# Minibinder variants against a Streptomycetaceae regulatory protein

The target was a regulatory protein from Streptomycetaceae. Its binding site lay across several beta strands and adjoining loops, a largely nonpolar surface with a few polar and charged residues.

Target sequence: MRSIPVDTSAAMLMCATEPQVKLKDLKTGEVSTDRDTGATLYTVGIVFIANGAADVVKVTVPEPGLPNGLTAGSPLVLTGLVALPWENNMGGQMRHGVAFRASAVALKAA

Starting binder, 63 residues: SNLFRQAERVVKELKRAGPPGVTDSVLDSLERAYKRYVEEELDGIDPEIFMNSAVRVIRRAAQ

Backbone model:
């Protein structure tokens, strides 16, 4: 799998939802962790506003990359944002999508 | 859905207010993004908070 760096320099970013722990298995409640560091992974809902358009995506962020006091509506900055295209073949049908991950989230000064 | 109707009302009010630097096109895009976000089970965010915060972010970037 290849990661694609995402340029956010021309984007305005805002928190849509507070960090939630990312579950690996809903049935067992097992949490998702970074394979390299073992850090607990979180998802953050983030609004991207650029080029006269907006979108909301879930971004995976390891716990050390989370700031204190992140709430819905907070303006923010992302460090190391990458897109992770995925696809699989289930039952003879191709499914595909894009996952997002960032190394850190910071609050932008008011 | 009640959240969809609230989001539509907030966007309509914002279009009428005409905040500087905020186009009708971007407001329409914010409404669509909000609705998709709620459908993907990220509900619980107040549409007024979502829309007004996004407008504030846009306007601060213009300063």
């Amino acid at each position: 799998m290849r990661s694609i760096p995402v340029d956010t320099s021309a984007a305005m970013l805002m928190c849509a939802t507070e960090p939630q722990v990312k579950l690996k298995d809903l049935k067992t409640g097992e949490v998702s962790t970074d394979r390299d560091t073992g850090a607990t992974l979180y998802t953050v809902g983030i609004v991207f506003i650029a080029n006269g358009a907006a979108d909301v995506v879930k971004v995976t962020v390891p716990e050390p990359g989370l700031p204190n006091g992140l709430t819905a509506g907070s303006p923010l900055v992302l460090t190391g944002l990458v897109a992770l295209p995925w696809e699989n073949n289930m039952g003879g049908q191709m499914r595909h999508g894009v996952a997002f991950r960032a190394s850190a989230v910071a609050l932008k000064a008011a | 859905s009640n959240l969809f109707r609230q989001a539509e009302r907030v966007v309509k009010e914002l279009k009428r207010a005409g905040p500087p630097g905020v186009t009708d096109s971007v407001l329409d895009s914010l409404e669509r993004a909000y609705k998709r976000y709620v459908e993907e089970e990220l509900d619980g965010i107040d549409p007024e908070i979502f829309m007004n915060s996004a407008v504030r972010v846009i306007r601060r970037a213009a300063q």

The binder's helix 2 ran along target residues G52 to V56, while helix 3 covered a hydrophobic patch formed by target M12, M14, V47 and I49. Each round applied one or two changes to the baseline, meaning the best design up to that point. All structures were computed, and outcomes came from comparing those predicted interfaces, without any measurement.

Round 1. A33->T and R36->A altered two helix 2 residues facing target D55: the alanine rested against it, and the arginine formed a salt bridge with it. Predicted affinity following the pair turned out lower, and the baseline stayed. The variant could not be placed reliably on the target. Loss of the charge pair was a plausible cause, although threonine, which suits helices less well than alanine, may have contributed.

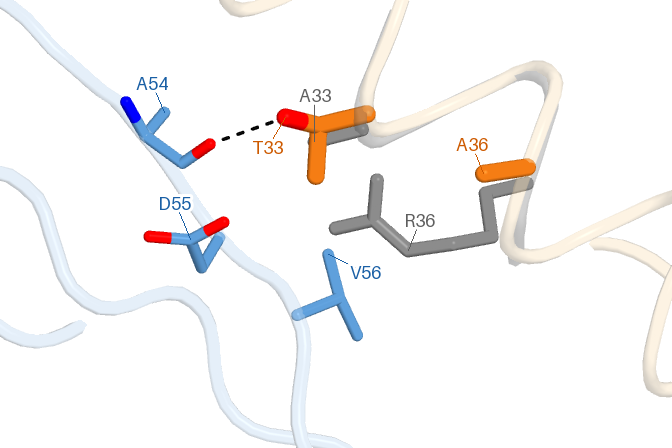
Binder A33->T and R36->A near target A54, D55 and V56, with old side chains in gray, new ones in orange and target residues in blue. Each close-up shows one of several predicted models, with close polar atoms joined by dashes; the description keeps to bonds found in a majority of the models.

Round 2. S29->D replaced a helix 2 serine that touched target A53 and A54 and hydrogen-bonded to the latter's backbone. The variant was predicted to gain affinity and became the baseline. Aspartate kept the hydrogen bond and the contact with target A54, though not the one with A53. A carboxylate may have been a stronger partner than a hydroxyl for a backbone NH on this strand.

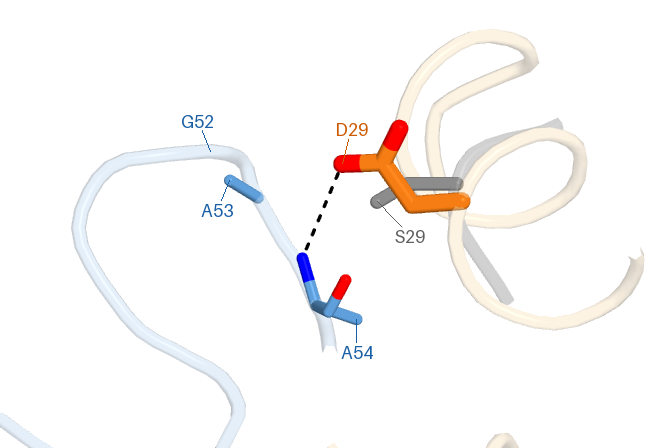
Binder S29->D beside target G52, A53 and A54.

Round 3. S25->V and R36->M both fell in helix 2. The serine grazed target G52, while the arginine paired with target D55 and hydrogen-bonded to the backbone of target V56. Modelled binding deteriorated, and neither change was kept. No dependable bound structure emerged. Methionine could supply neither polar interaction, which pointed to R36 again, though it was never changed alone.

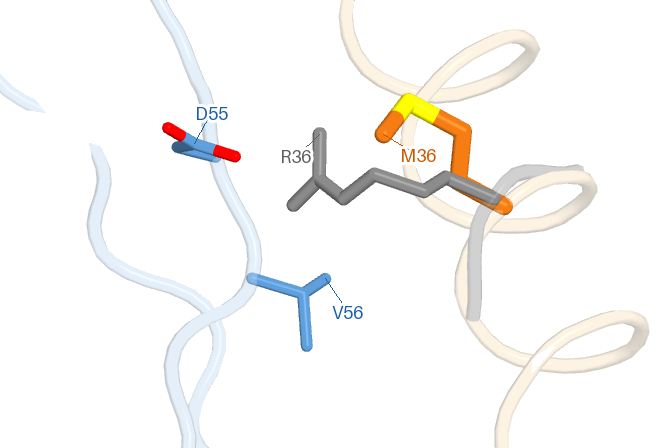
Binder R36->M with target D55 and V56.

Round 4. S53->L put leucine in place of a helix 3 serine lying against target M14 and G73. After this change, the binder was expected to bind far more loosely, so serine remained. Its position on the target became uncertain. The helix probably approached too closely here to leave room for leucine, however nonpolar the surroundings.

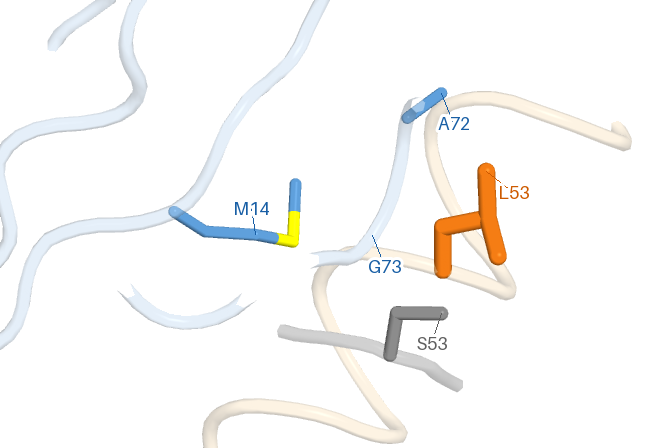
Binder S53->L near target M14, A72 and G73.

Round 5. L30->I exchanged the helix 2 leucine resting on target A54 for its isomer. Relative to the baseline, this made the predicted interaction much weaker, and it was dropped. The new contacts could not be established. Since size and hydrophobicity hardly differed, shape was the likely cause: isoleucine branches next to the backbone and fits differently within a helix.

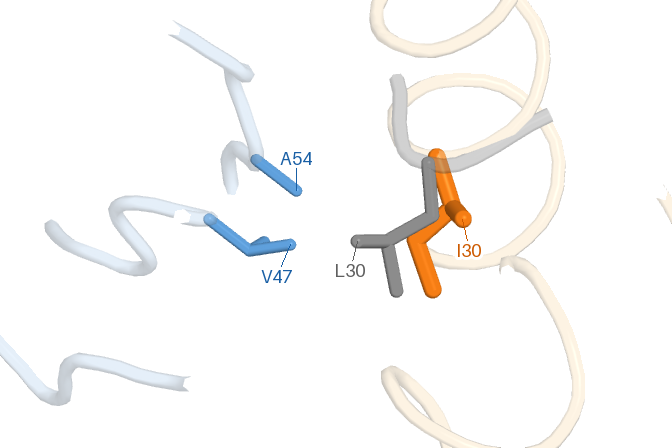
Binder L30->I with target V47 and A54.

Round 6. D29->E lengthened the helix 2 side chain that hydrogen-bonded to the backbone of target A54. Computed affinity came out lower, and aspartate stayed. The variant had no trustworthy placement. With the charge preserved, the result suggested that reach mattered, the extra methylene perhaps carrying the carboxylate past its backbone partner.

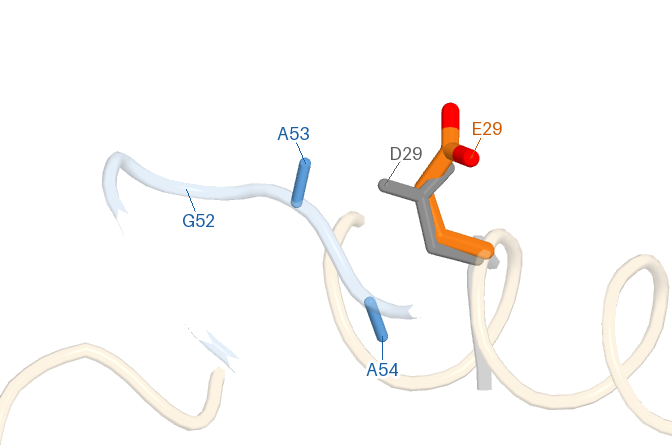
Binder D29->E beside target G52, A53 and A54.

Round 7. I58->V shortened a helix 3 residue in contact with target M12 and I49. The variant was predicted to lose affinity and was set aside. How it sat on the target was unclear, but valine, one carbon smaller, probably filled the space between those hydrophobic side chains less completely.

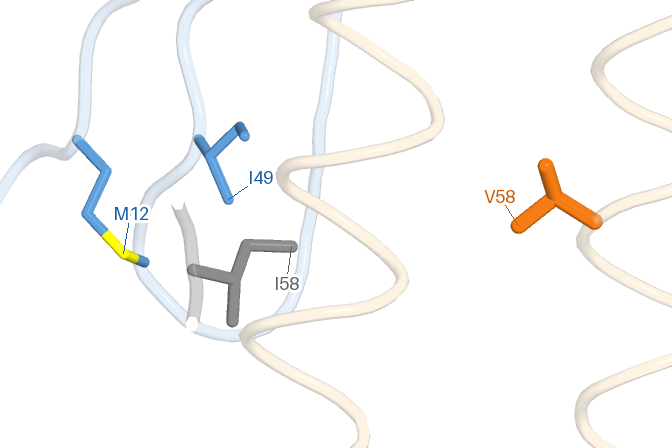
Binder I58->V near target M12 and I49, with the variant superimposed on the earlier design's pose.

Round 8. D43->V replaced an acidic residue in the loop between helices 2 and 3 that had no consistent contact with the target. Modelled binding improved greatly, and this variant became the baseline. Valine only brushed target T17 and Q20, but other contacts rearranged. Binder Y37 gave up its hydrogen bond and packing with target T17 and met target V57, binder F50 traded target M14 for A16, and binder I49 reached target A72. Valine's own light contacts hardly explained so large a gain, so the altered loop may have let both helices settle better.

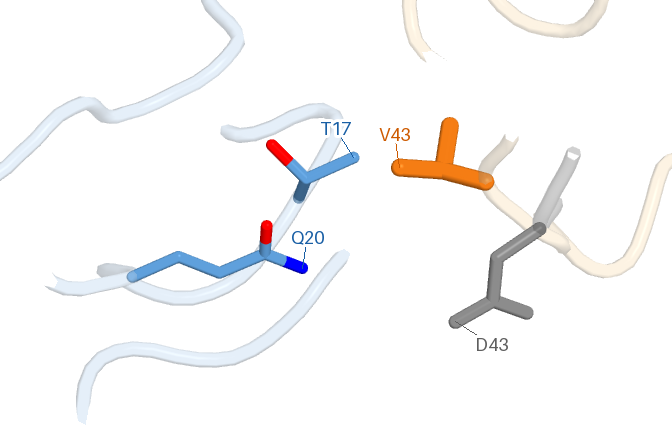
Binder D43->V with target T17 and Q20.

Round 9. F50->P replaced the helix 3 aromatic ring that lay on target A16, V47 and V56. Afterwards the binder was predicted to hold far more loosely, and phenylalanine was retained. Proline made no lasting target contact, and the binder shifted: its V26, Y37 and I45 lost contacts, while its Q6 met target E18 and A72. Removing a large hydrophobic anchor and possibly distorting the helix could both have contributed.

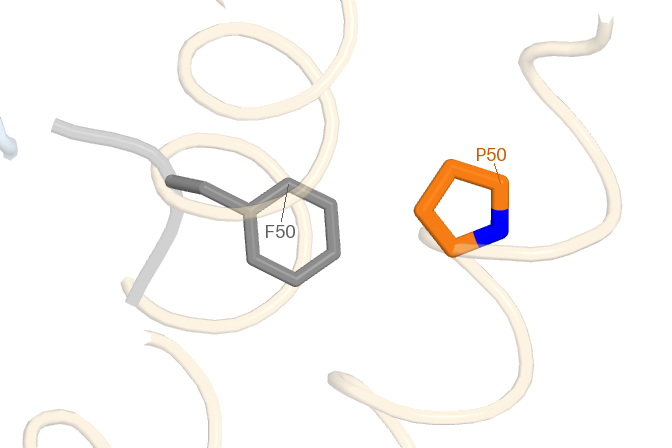
Binder F50->P, with the previous binder superimposed on the new pose and no target residue near enough to show.

Round 10. S53->H introduced a ring where the helix 3 serine met target M14 and G73. Compared with the baseline, the computed interaction was weaker, and the change was not kept. Histidine touched the same two residues, but binder Y37, I49 and F50 lost the contacts acquired in round 8. The larger side chain may have nudged the binder back toward its earlier seating.

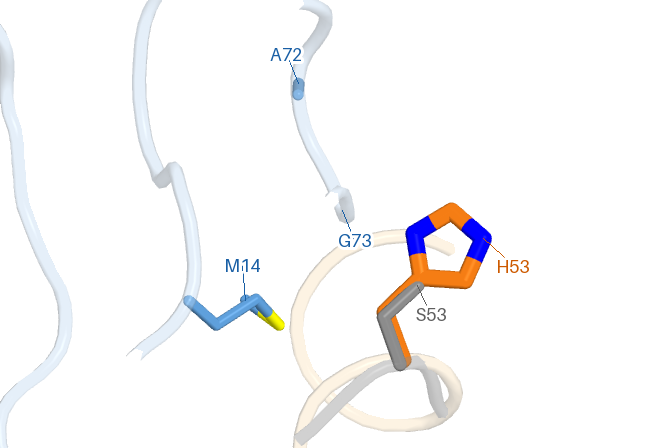
Binder S53->H near target M14, A72 and G73.

Round 11. S25->K changed the helix 2 serine that grazed target G52, and I49->L changed a helix 3 residue lying against target A72. Predicted affinity turned out higher, and both entered the baseline. Lysine lightly touched target G52 and A53, while leucine kept the contact with A72. These small differences did not explain the gain. Both new residues favor helices more than those they replaced, which may have helped, but neither could be credited separately.

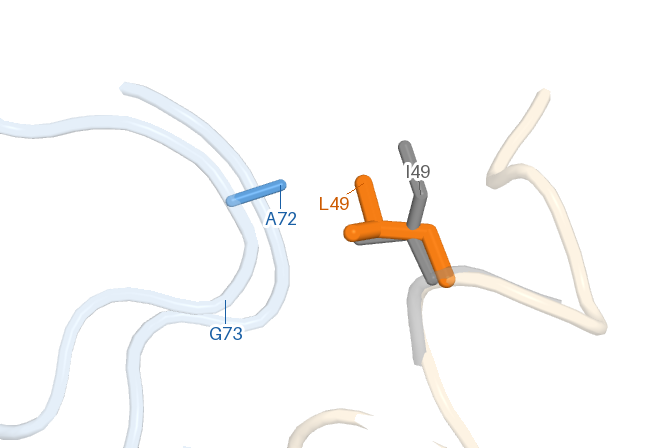
Binder I49->L beside target A72 and G73.

Round 12. Y34->L replaced a helix 2 tyrosine in marginal contact with target V56, and I45->L replaced a loop residue resting on target T17. The variant was predicted to lose much of its affinity and was discarded. Binder L34 sat more firmly against target V56, but L45 only skimmed target A16 and T17. Binder L30 moved from target A54 to V47, D29 lost its backbone hydrogen bond, and L49 left target A72. New contacts from binder Y37 to target T17 and G45 apparently did not compensate.

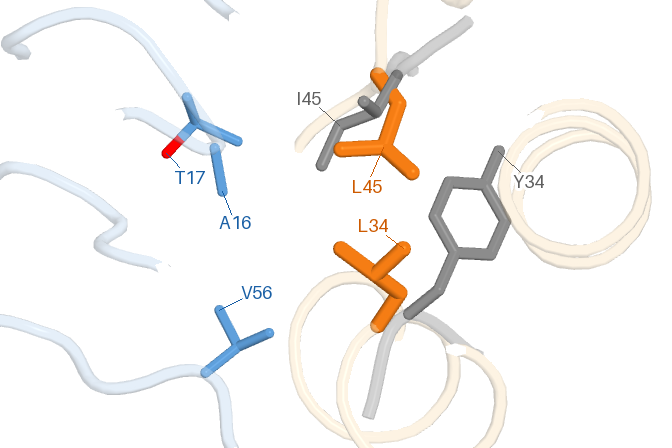
Binder I45->L and Y34->L with target A16, T17 and V56.

Round 13. S53->G removed the helix 3 side chain next to target M14 and G73. Modelled binding persisted roughly unchanged, and the baseline kept serine. Glycine retained only a faint contact with target M14. Set beside leucine and histidine, this suggested that smallness mattered more here than the serine hydroxyl.

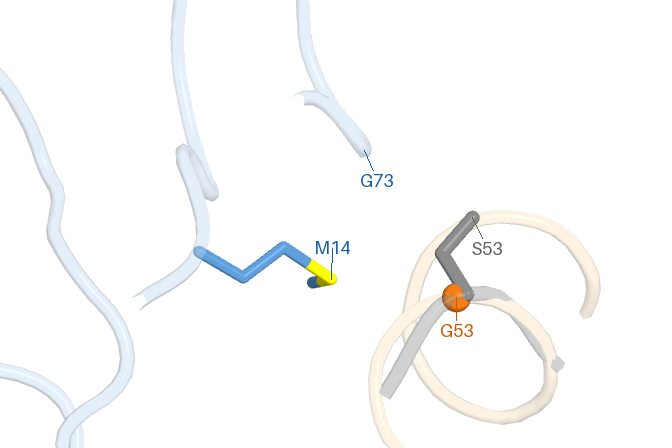
Binder S53->G near target M14 and G73.

Round 14. A54->G removed the helix 3 methyl group that touched target M14. After the change, the binder was expected to bind much more loosely, and alanine stayed. Glycine had no stable target contact and the binder moved, its V26, I45 and L49 losing their partners as its Q6 and R9 reached target A72. The methyl probably both filled a small space and steadied the helix.

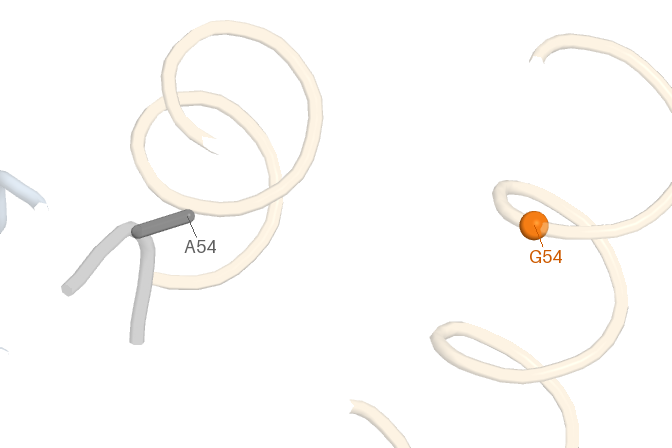
Binder A54->G, with the previous binder overlaid on the new pose and no target residue within drawing range.

Round 15. V26->K placed a long, charged side chain where a helix 2 valine lay against target G52. Relative to the baseline, it made the predicted interaction far weaker and was rejected. No reliable arrangement of the complex was found. Glycine allows a close approach, which probably suited compact valine better than a lysine needing water around its charge.

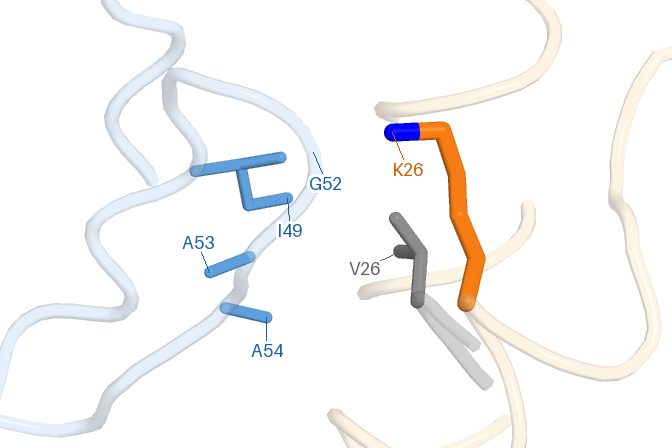
Binder V26->K with target I49, G52, A53 and A54.

Round 16. I45->A trimmed the loop residue on target T17, while S53->R enlarged the helix 3 residue beside target M14 and G73. Computed affinity turned out far lower, leaving the baseline as it was. Alanine lost hold of the target, arginine touched only G73, and binder L49 parted from target A72. Crowding at position 53 would fit the earlier rounds, but the lost loop contact could also have mattered.

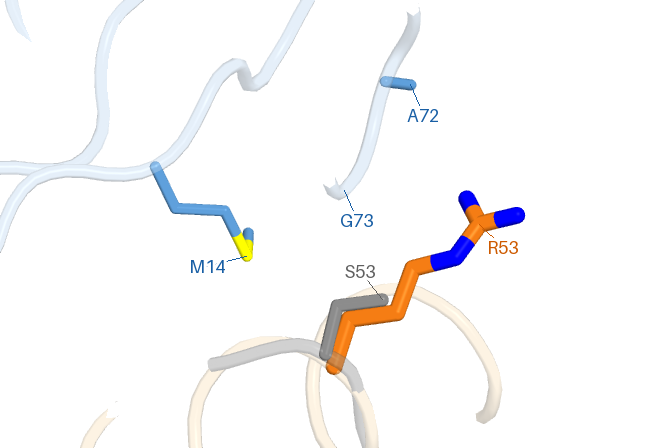
Binder S53->R near target M14, A72 and G73.

Round 17. A54->I enlarged the helix 3 alanine facing target M14. The variant was predicted to suffer a large loss of affinity and was not carried forward. Isoleucine reached target V47 as well as M14, but binder V26, L49 and S53 lost target G52, A72 and G73, respectively. The added bulk seemed to prop the binder away from its other contacts. Together with glycine, this implied a space suited to about one methyl group.

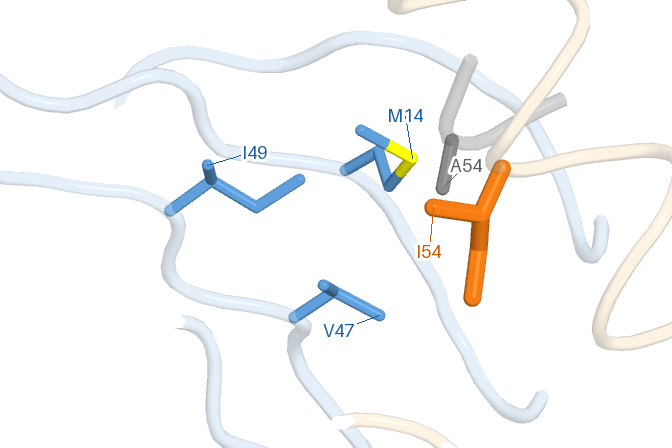
Binder A54->I with target M14, V47 and I49.

Round 18. D29->A removed the helix 2 carboxylate bonded to the backbone of target A54. Modelled binding deteriorated sharply, so aspartate was retained. Alanine touched target A53 instead and made no hydrogen bond, while binder Y37, L49 and F50 lost target G45, A72 and A16, respectively. Alongside serine and glutamate, this suggested that a short hydrogen-bonding side chain helped align the whole interface.

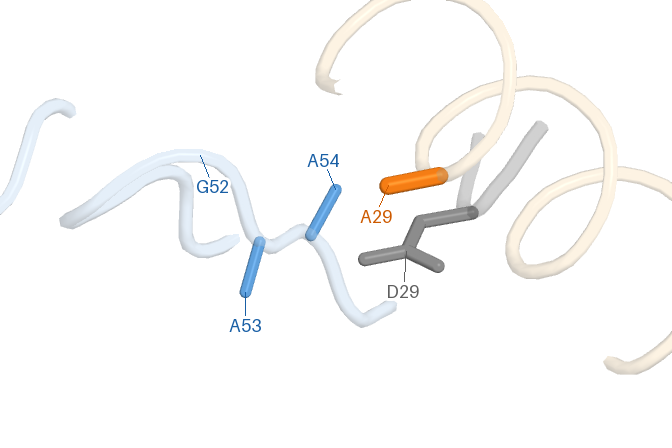
Binder D29->A beside target G52, A53 and A54.

Round 19. A54->I and V57->I enlarged two helix 3 residues, the alanine on target M14 and the valine against target M12, M14 and P75. With both, the binder was expected to bind far more loosely, and the baseline stood. Neither isoleucine held a consistent target contact, and the binder shifted, bringing its Q6 to target E18 and A72. Because A54->I alone had already been very costly, the effect of V57->I remained unknown.

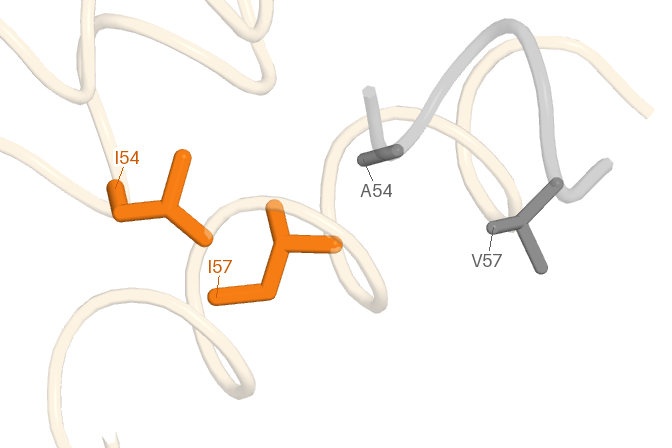
Binder V57->I and A54->I, with the previous binder superimposed on the new pose and no target residue near enough to show.

The best design overall was the baseline set in round 11, carrying S25->K, S29->D, D43->V and I49->L. It was predicted to bind far better than the starting binder, and its interface was modelled with confidence.

Final sequence: SNLFRQAERVVKELKRAGPPGVTDKVLDDLERAYKRYVEEELVGIDPELFMNSAVRVIRRAAQ

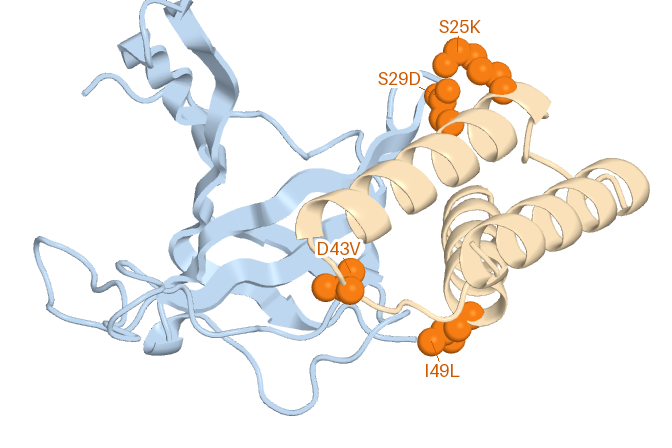
The final complex, with the target in pale blue, the binder in pale orange and side chains differing from the start as orange spheres.

Along the target's G52 to K58 stretch, the predictions favored close packing combined with well-placed polar groups on helix 2. That meant a compact valine at binder position 26, leucine rather than isoleucine at 30, and aspartate at 29 to meet the backbone of target A54. Arginine at 36, paired with target D55, also appeared preferable, though the evidence came from double changes. In the final model, binder Y37 lay against target G45, V56 and K58, and binder E41 formed a salt bridge with K58, but neither position was varied.

Over the hydrophobic patch, the predictions favored helix 3 side chains matched to the available room: phenylalanine at 50, isoleucine at 58, alanine at 54 and a residue as small as serine or glycine at 53. Binder V57 and A61 completed the cover of target M12. In the binder's loop, valine was strongly preferred to aspartate at 43, and both variants that disturbed I45, each with a second change, fared much worse. Binder K25 and L49 were favored as a pair. The predictions weighed against bulk at 53 or 54, glycine at 54, proline at 50, lysine at 26, and lengthening or removing the acidic side chain at 29.